# Fitting a minibinder to a ribosomal subunit interface protein

A protein rich in charged side chains poses a chemical problem: any binder must displace water from groups that are comfortable in it, then repay that cost with packing and well-placed polar partners. The target here was such a protein, a ribosomal subunit interface protein from unclassified Betaproteobacteria, possibly a single domain of it. All structures and binding outcomes below were computed rather than measured.

Target sequence: MDLPLQITWRGIARSEGLEAAIREKAAKLQQLYERIVRCKVVVELAGRHKNQGNPYVVRVELKLPGSDITASGEHSEDVRVALRDAFEAARRRLQDFARGQRDAA

Starting 66-residue minibinder: SRRERRQREILDELRRALRRARSEEEAREVLRRFAARVIDAGIPYSAMDEAFREFRERRAAAASSQ

The two are predicted to dock like this:
């Protein structure tokens, strides 16, 4: 399985461990819908303000035949939570897209 | 505690697997295999980064002594 995956790191250094987790989650999405063309993930640490919490957000973009899905989780102080939530949202939208395709065919 | 013991066991297994890896590509595959277990156990992702850095340092040291 070789799903094209692009990861952009904004305000945070590249992490081998987090990249491994992202690749695992992307692979599971491809198992759900094998016609995914490309997956793009943005991992962002927002600029700090005094006493701010929840600085991480993750966005997932899936390019599909004839469509794009973009999903994100809420900001979180734990980047693992932000990652999990973004991919769960992407999975849900992907399932809705696949259901809509069956209905249109 | 039980949670802490499980976390230590997972990290020990990860480090053992990384010691057997013979290339960076193999080491990245090890990280991929462990990613779900690490996250599910509540282990910080930085622990995987540290283990990978230890792998790289070990390889660099071995290359210098050869």

Each mutant was made from the best design so far, called the parent, and compared with it. Replacements always refer to the binder.

## Helices 2 and 3 and their connecting loop

The first mutant combined Arg28His in helix 2 with Met48Ile and Asp49Leu in helix 3. The starting design had no reliable placement on the target, so the old residues had no assignable contacts. The mutant's predicted binding trailed the parent's, and its placement was also uncertain.

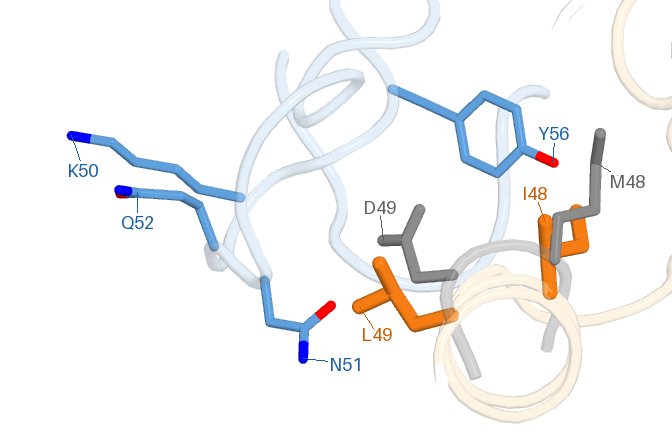
Asp49Leu and Met48Ile near target Lys50, Asn51, Gln52 and Tyr56, with the old binder overlaid on the new pose (old side chains gray, new ones orange, target residues blue). Only one of the repeated predictions is pictured each time, with dashes for its possible hydrogen bonds; the text counts only contacts that most of the models share.

Ala35Val added a branched side chain to helix 2, where the alanine had no known partner. This mutant was predicted to bind more loosely. No credible interface emerged to explain why.

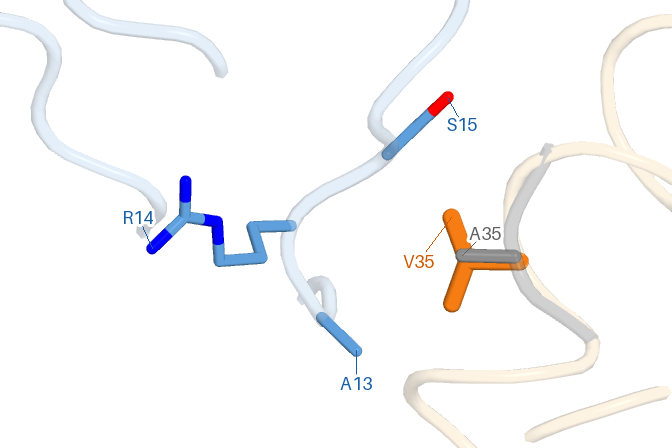
Ala35Val near target Ala13, Arg14 and Ser15, with the old binder overlaid on the new pose.

Gly42Asp in the loop and Asp49Thr in helix 3 together relocated a negative charge, again between positions without known contacts. The target was expected to find this mutant a looser partner. Its docking remained unresolved.

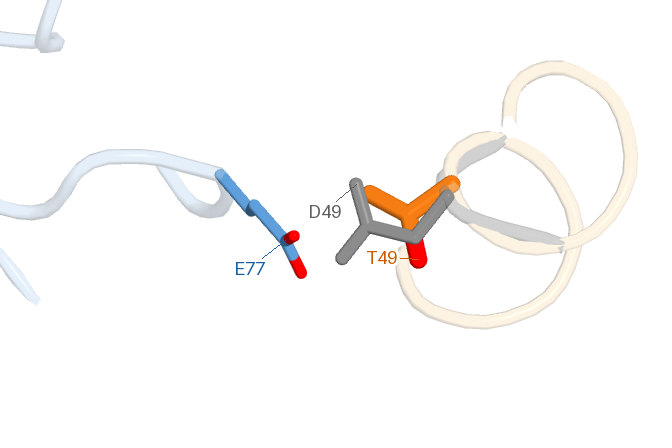
Asp49Thr near target Glu77, with the old binder overlaid on the new pose.

Gly42Trp and Ile43Gln replaced two neighboring loop residues, neither with an established partner. Predicted affinity declined. Tryptophan offered plenty of surface for packing, but no dependable contacts appeared.

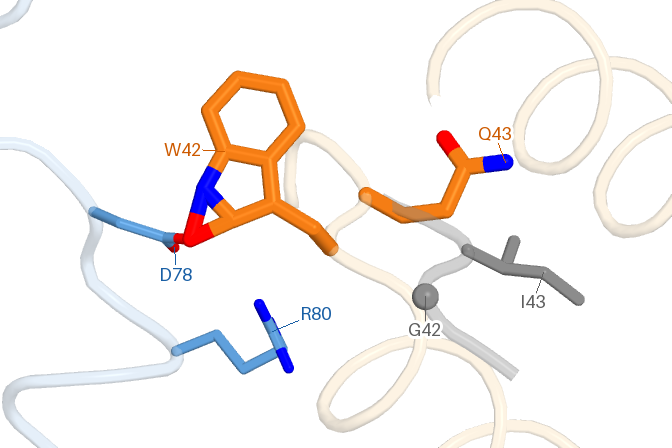
Gly42Trp and Ile43Gln near target Asp78 and Arg80.

Arg28Glu reversed a charge in helix 2, at a position whose surroundings were still unknown. The design became a weaker binder in the prediction. Without a trustworthy pose, no particular repulsion could be blamed.

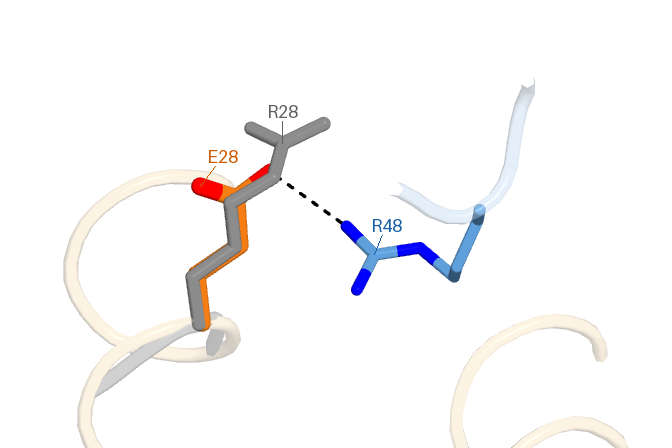
Arg28Glu near target Arg48, with the old binder overlaid on the new pose.

Ala35Arg put a long, positive side chain in place of the partnerless alanine. Modelled binding fell short of the parent's, and the arginine had no contacts that could be trusted.

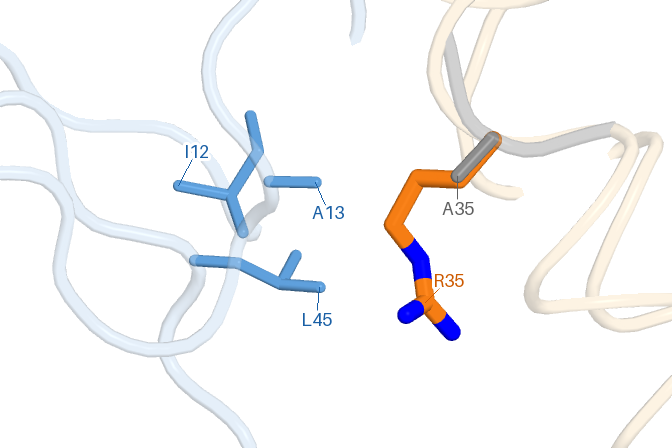
Ala35Arg near target Ile12, Ala13 and Leu45, with the old binder overlaid on the new pose.

Gly42Asp was then tested alone, still with no defined contacts for the glycine. It was predicted to bind more loosely, and the pose stayed uncertain. Glycine allows backbone angles that other residues resist, so the loop itself may have suffered.

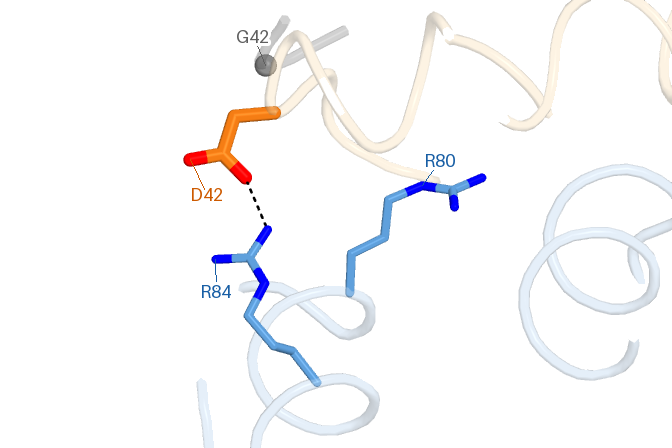
Gly42Asp near target Arg80 and Arg84.

## The middle of helix 2

Leu31Ile moved a side-chain branch closer to the backbone, at another position without assigned contacts. The target was expected to find this a looser partner. No clear interface formed, although isoleucine's lower preference for helices offered a possible reason.

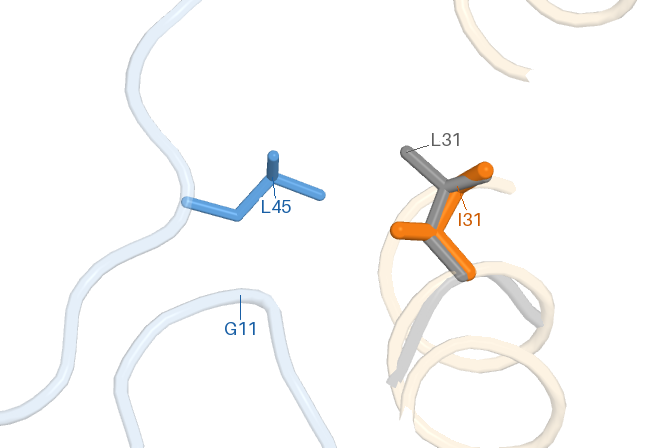
Leu31Ile near target Gly11 and Leu45, with the old binder overlaid on the new pose.

The next mutant joined Arg32Val and Ala35Val in helix 2 with Arg53Ala in helix 3, none of whose old residues had known partners. Predicted affinity improved greatly, and this mutant became the parent.

A defined pose now appeared. Val32 packed against target Ala20 and Arg23, and Val35 against target Ala20, Ala21 and Glu24, while Ala53 made no lasting contact. Alanines leave a shallow, nonpolar patch on a helix, which compact valines could plausibly cover. No single replacement could take the credit, however, and Ala35Val alone had been unfavorable.

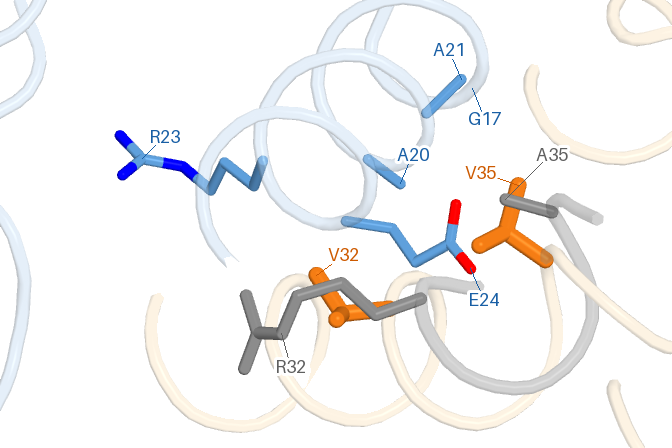
Ala35Val and Arg32Val with target Gly17, Ala20, Ala21, Arg23 and Glu24.

## The start of helix 3 and its neighbors

Tyr45Gln, Asp49Ser and Phe52Tyr altered one face of helix 3. Tyr45 had packed against target Gly17, Leu18, Ala21 and Arg80, and Phe52 against target Glu16. Asp49 had hydrogen-bonded to target Ser15 and the backbone of Glu16 and Gly17.

With these replacements, the design became a much weaker binder in the prediction and lost its defined pose. Giving up a ring and a carboxylate probably undermined both packing and hydrogen bonding, though the three effects could not be separated.

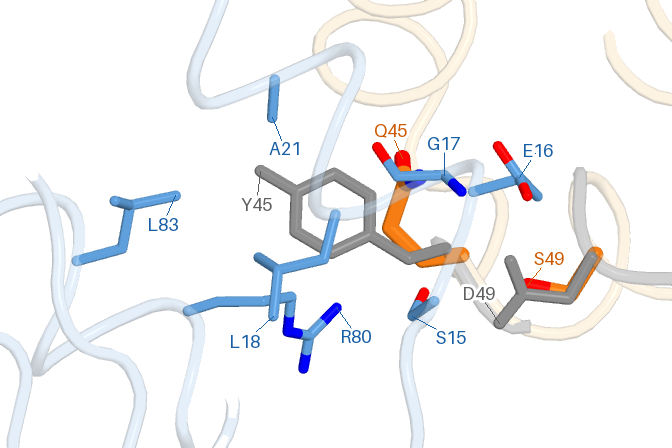
Tyr45Gln and Asp49Ser overlaid on the parent's pose, with target Ser15 through Leu18, Ala21, Arg80 and Leu83.

Leu31Phe, Tyr45Leu and Phe52Gln changed the same tyrosine along with two residues that had packed against target Glu16. Computed binding trailed the parent's by a wide margin, with no reliable placement. Asp49 was still present, which suggested that it could not hold the pose once the packing around it was reshaped.

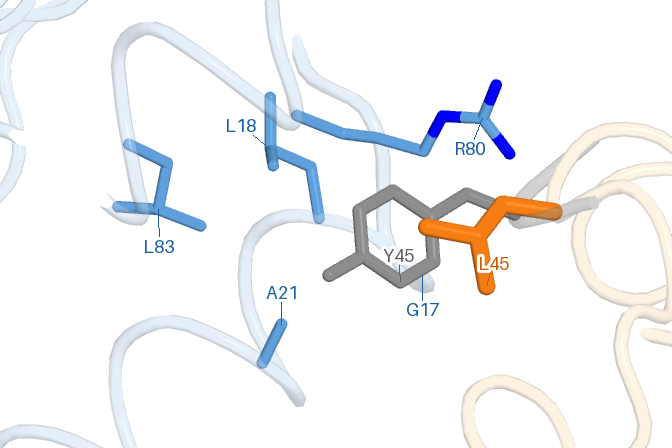
Tyr45Leu overlaid on the parent's pose, with target Gly17, Leu18, Ala21, Arg80 and Leu83.

Gly42Glu replaced the loop glycine, which had no persistent contact with the target. The mutant was predicted to bind more loosely. The glutamate found no steady partner either, so contacts did not explain the loss, but a loop that preferred glycine would fit every replacement tried there.

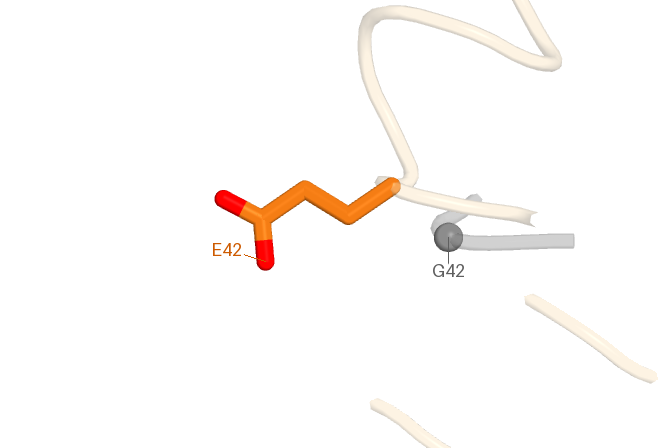
Gly42Glu, with no target residue close enough to be drawn.

Ala36Tyr, Pro44Tyr and Asp49His introduced three aromatic rings. Ala36 had only grazed target Glu24, and Pro44 target Arg80, whereas Asp49 had made the hydrogen bonds around target Ser15. The target was expected to find this a far looser partner, and the pose became indeterminate. Crowding, loss of the carboxylate, or both could have been responsible.

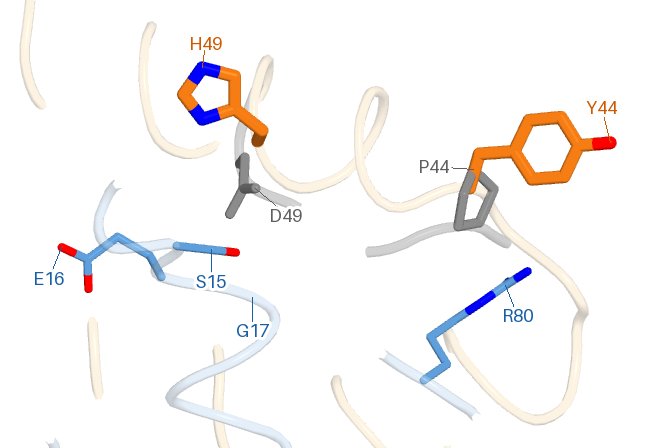
Asp49His and Pro44Tyr overlaid on the parent's pose, with target Ser15, Glu16, Gly17 and Arg80.

Arg28Phe, Leu31Met and Val35Thr ran along helix 2. Arg28 had formed a salt bridge with target Glu16 while lying near the like-charged target Arg14. Leu31 had also touched that glutamate, and Val35 had covered target Ala20, Ala21 and Glu24.

Predicted affinity declined sharply, and no dependable pose remained. Any relief of repulsion was perhaps outweighed by losing the salt bridge and bringing a hydroxyl to the alanine patch.

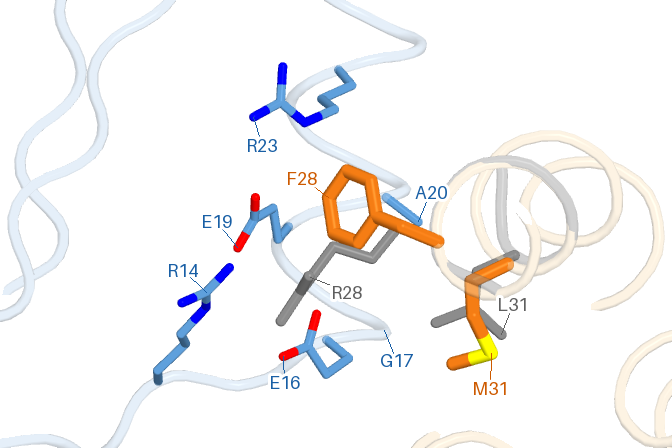
Arg28Phe and Leu31Met overlaid on the parent's pose, with target Arg14, Glu16, Gly17, Glu19, Ala20 and Arg23.

## Either side of the loop

Ala36Pro changed the helix 2 residue that had just brushed target Glu24. The design became a tighter binder in the prediction, and the proline was carried forward. Pro36 packed against that glutamate, so its compact ring may have filled a small gap. This was instructive because proline lacks a backbone NH and usually disturbs a helix.

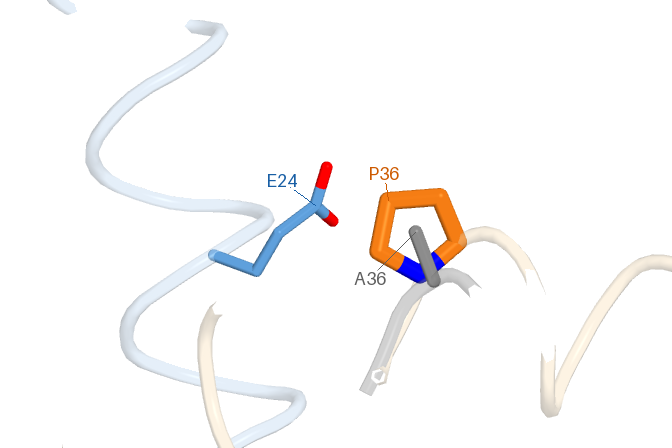
Ala36Pro beside target Glu24.

Asp49Gly removed the side chain that had hydrogen-bonded to target Ser15 and the backbone of Glu16 and Gly17. Modelled binding fell far below the parent's, and the pose was lost.

Here position 49 was tested in isolation. Target Glu16 and Gly17 begin a helix, where backbone NH groups lack their usual partners and a carboxylate is especially welcome. Losing that cap was the likely cause, although glycine may also have loosened the binder's own helix.

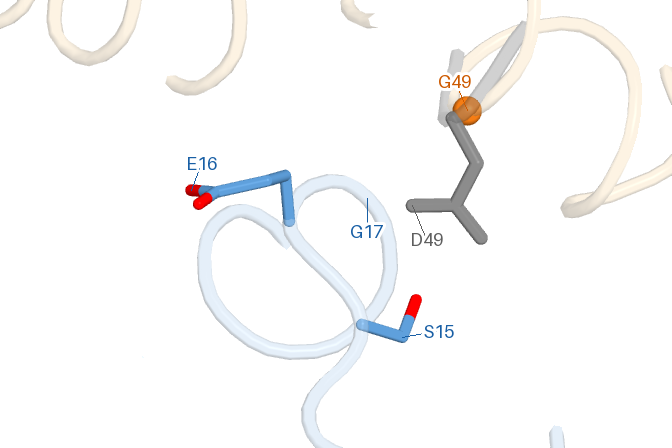
Asp49Gly overlaid on the parent's pose, with target Ser15, Glu16 and Gly17.

Tyr45Phe removed the hydroxyl from a ring that, in this parent, lay against target Leu18, Ala21, Arg80 and Leu83. The mutant was predicted to bind more tightly and became the parent. Phe45 kept those contacts and added target Gly17. Tyrosine had reached that glycine in an earlier design, so the gain may instead have come from sparing a hydroxyl a largely nonpolar environment.

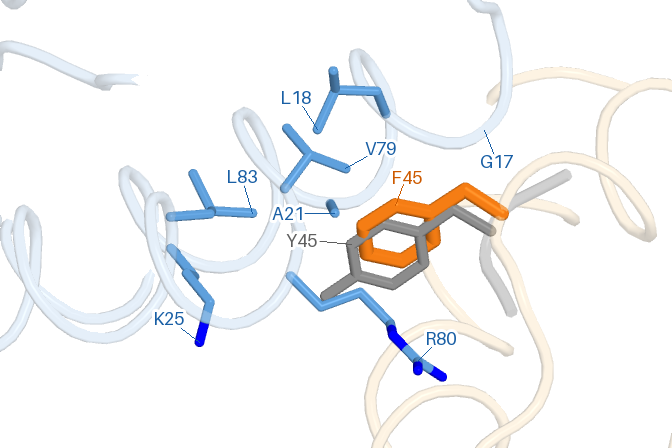
Tyr45Phe with target Gly17, Leu18, Ala21, Lys25, Val79, Arg80 and Leu83.

Ile39Asp was paired with Phe45Tyr, which restored the hydroxyl. Ile39, in helix 2, had made only glancing contact with target Lys25, while Phe45 had the packing just described. The target was expected to find this mutant a tighter partner, and both replacements were kept.

Asp39 formed a salt bridge with target Lys25, despite the nearby negative charge of target Glu24. Tyr45 retained the ring's contacts except target Leu83. Only Asp39 distinguished this mutant from the earlier parent carrying Pro36 and Tyr45, so the new charge pair probably supplied the gain.

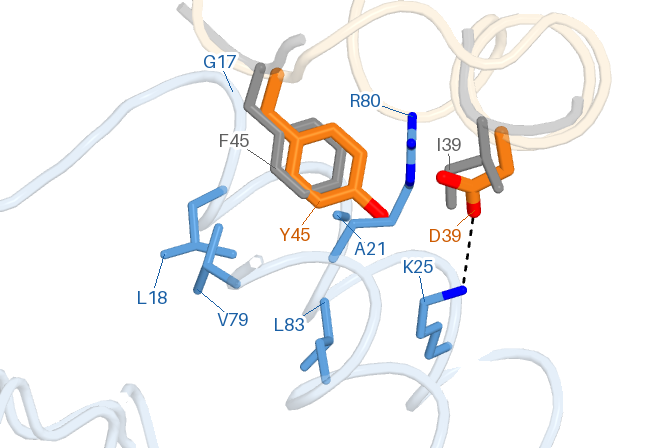
Phe45Tyr and Ile39Asp with target Gly17, Leu18, Ala21, Lys25, Val79, Arg80 and Leu83.

## The assembled interface

That last mutant was the best overall, with a confidently modelled interface and far better predicted binding than the start. It carried Arg32Val, Ala35Val, Ala36Pro, Ile39Asp and Arg53Ala.

Final sequence: SRRERRQREILDELRRALRRARSEEEAREVLVRFVPRVDDAGIPYSAMDEAFAEFRERRAAAASSQ

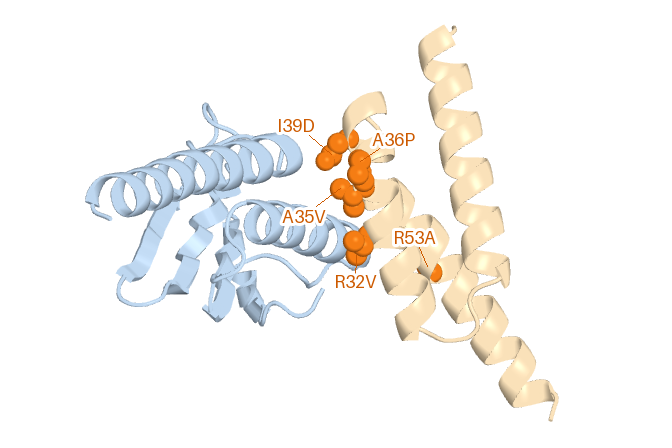
The final complex, with the target pale blue, the binder pale orange and side chains that differ from the start as orange spheres.

The predictions favored a nonpolar center bordered by specific polar partners. On the binder, that meant compact side chains at 32, 35 and 36 over target Ala20, Ala21 and Glu24, and an aromatic ring at 45 against target Gly17, Leu18, Ala21 and Arg80. Phenylalanine beat tyrosine in the direct comparison, but was never tried alongside Asp39.

At the edges, they favored Asp49 capping the target helix and Asp39 pairing with target Lys25. In the final model, binder Arg28 and Arg56 formed salt bridges with target Glu16, Leu31 and Phe52 packed against it, and the backbone of binder Gly42 and Ile43 hydrogen-bonded to target Arg80.

The predictions argued most directly against removing Asp49 or replacing Gly42. Losing the ring at 45 or Arg28, making position 35 polar, and adding bulk at 36 and 44 also looked unfavorable, though in the docked binder these were tested only in combinations.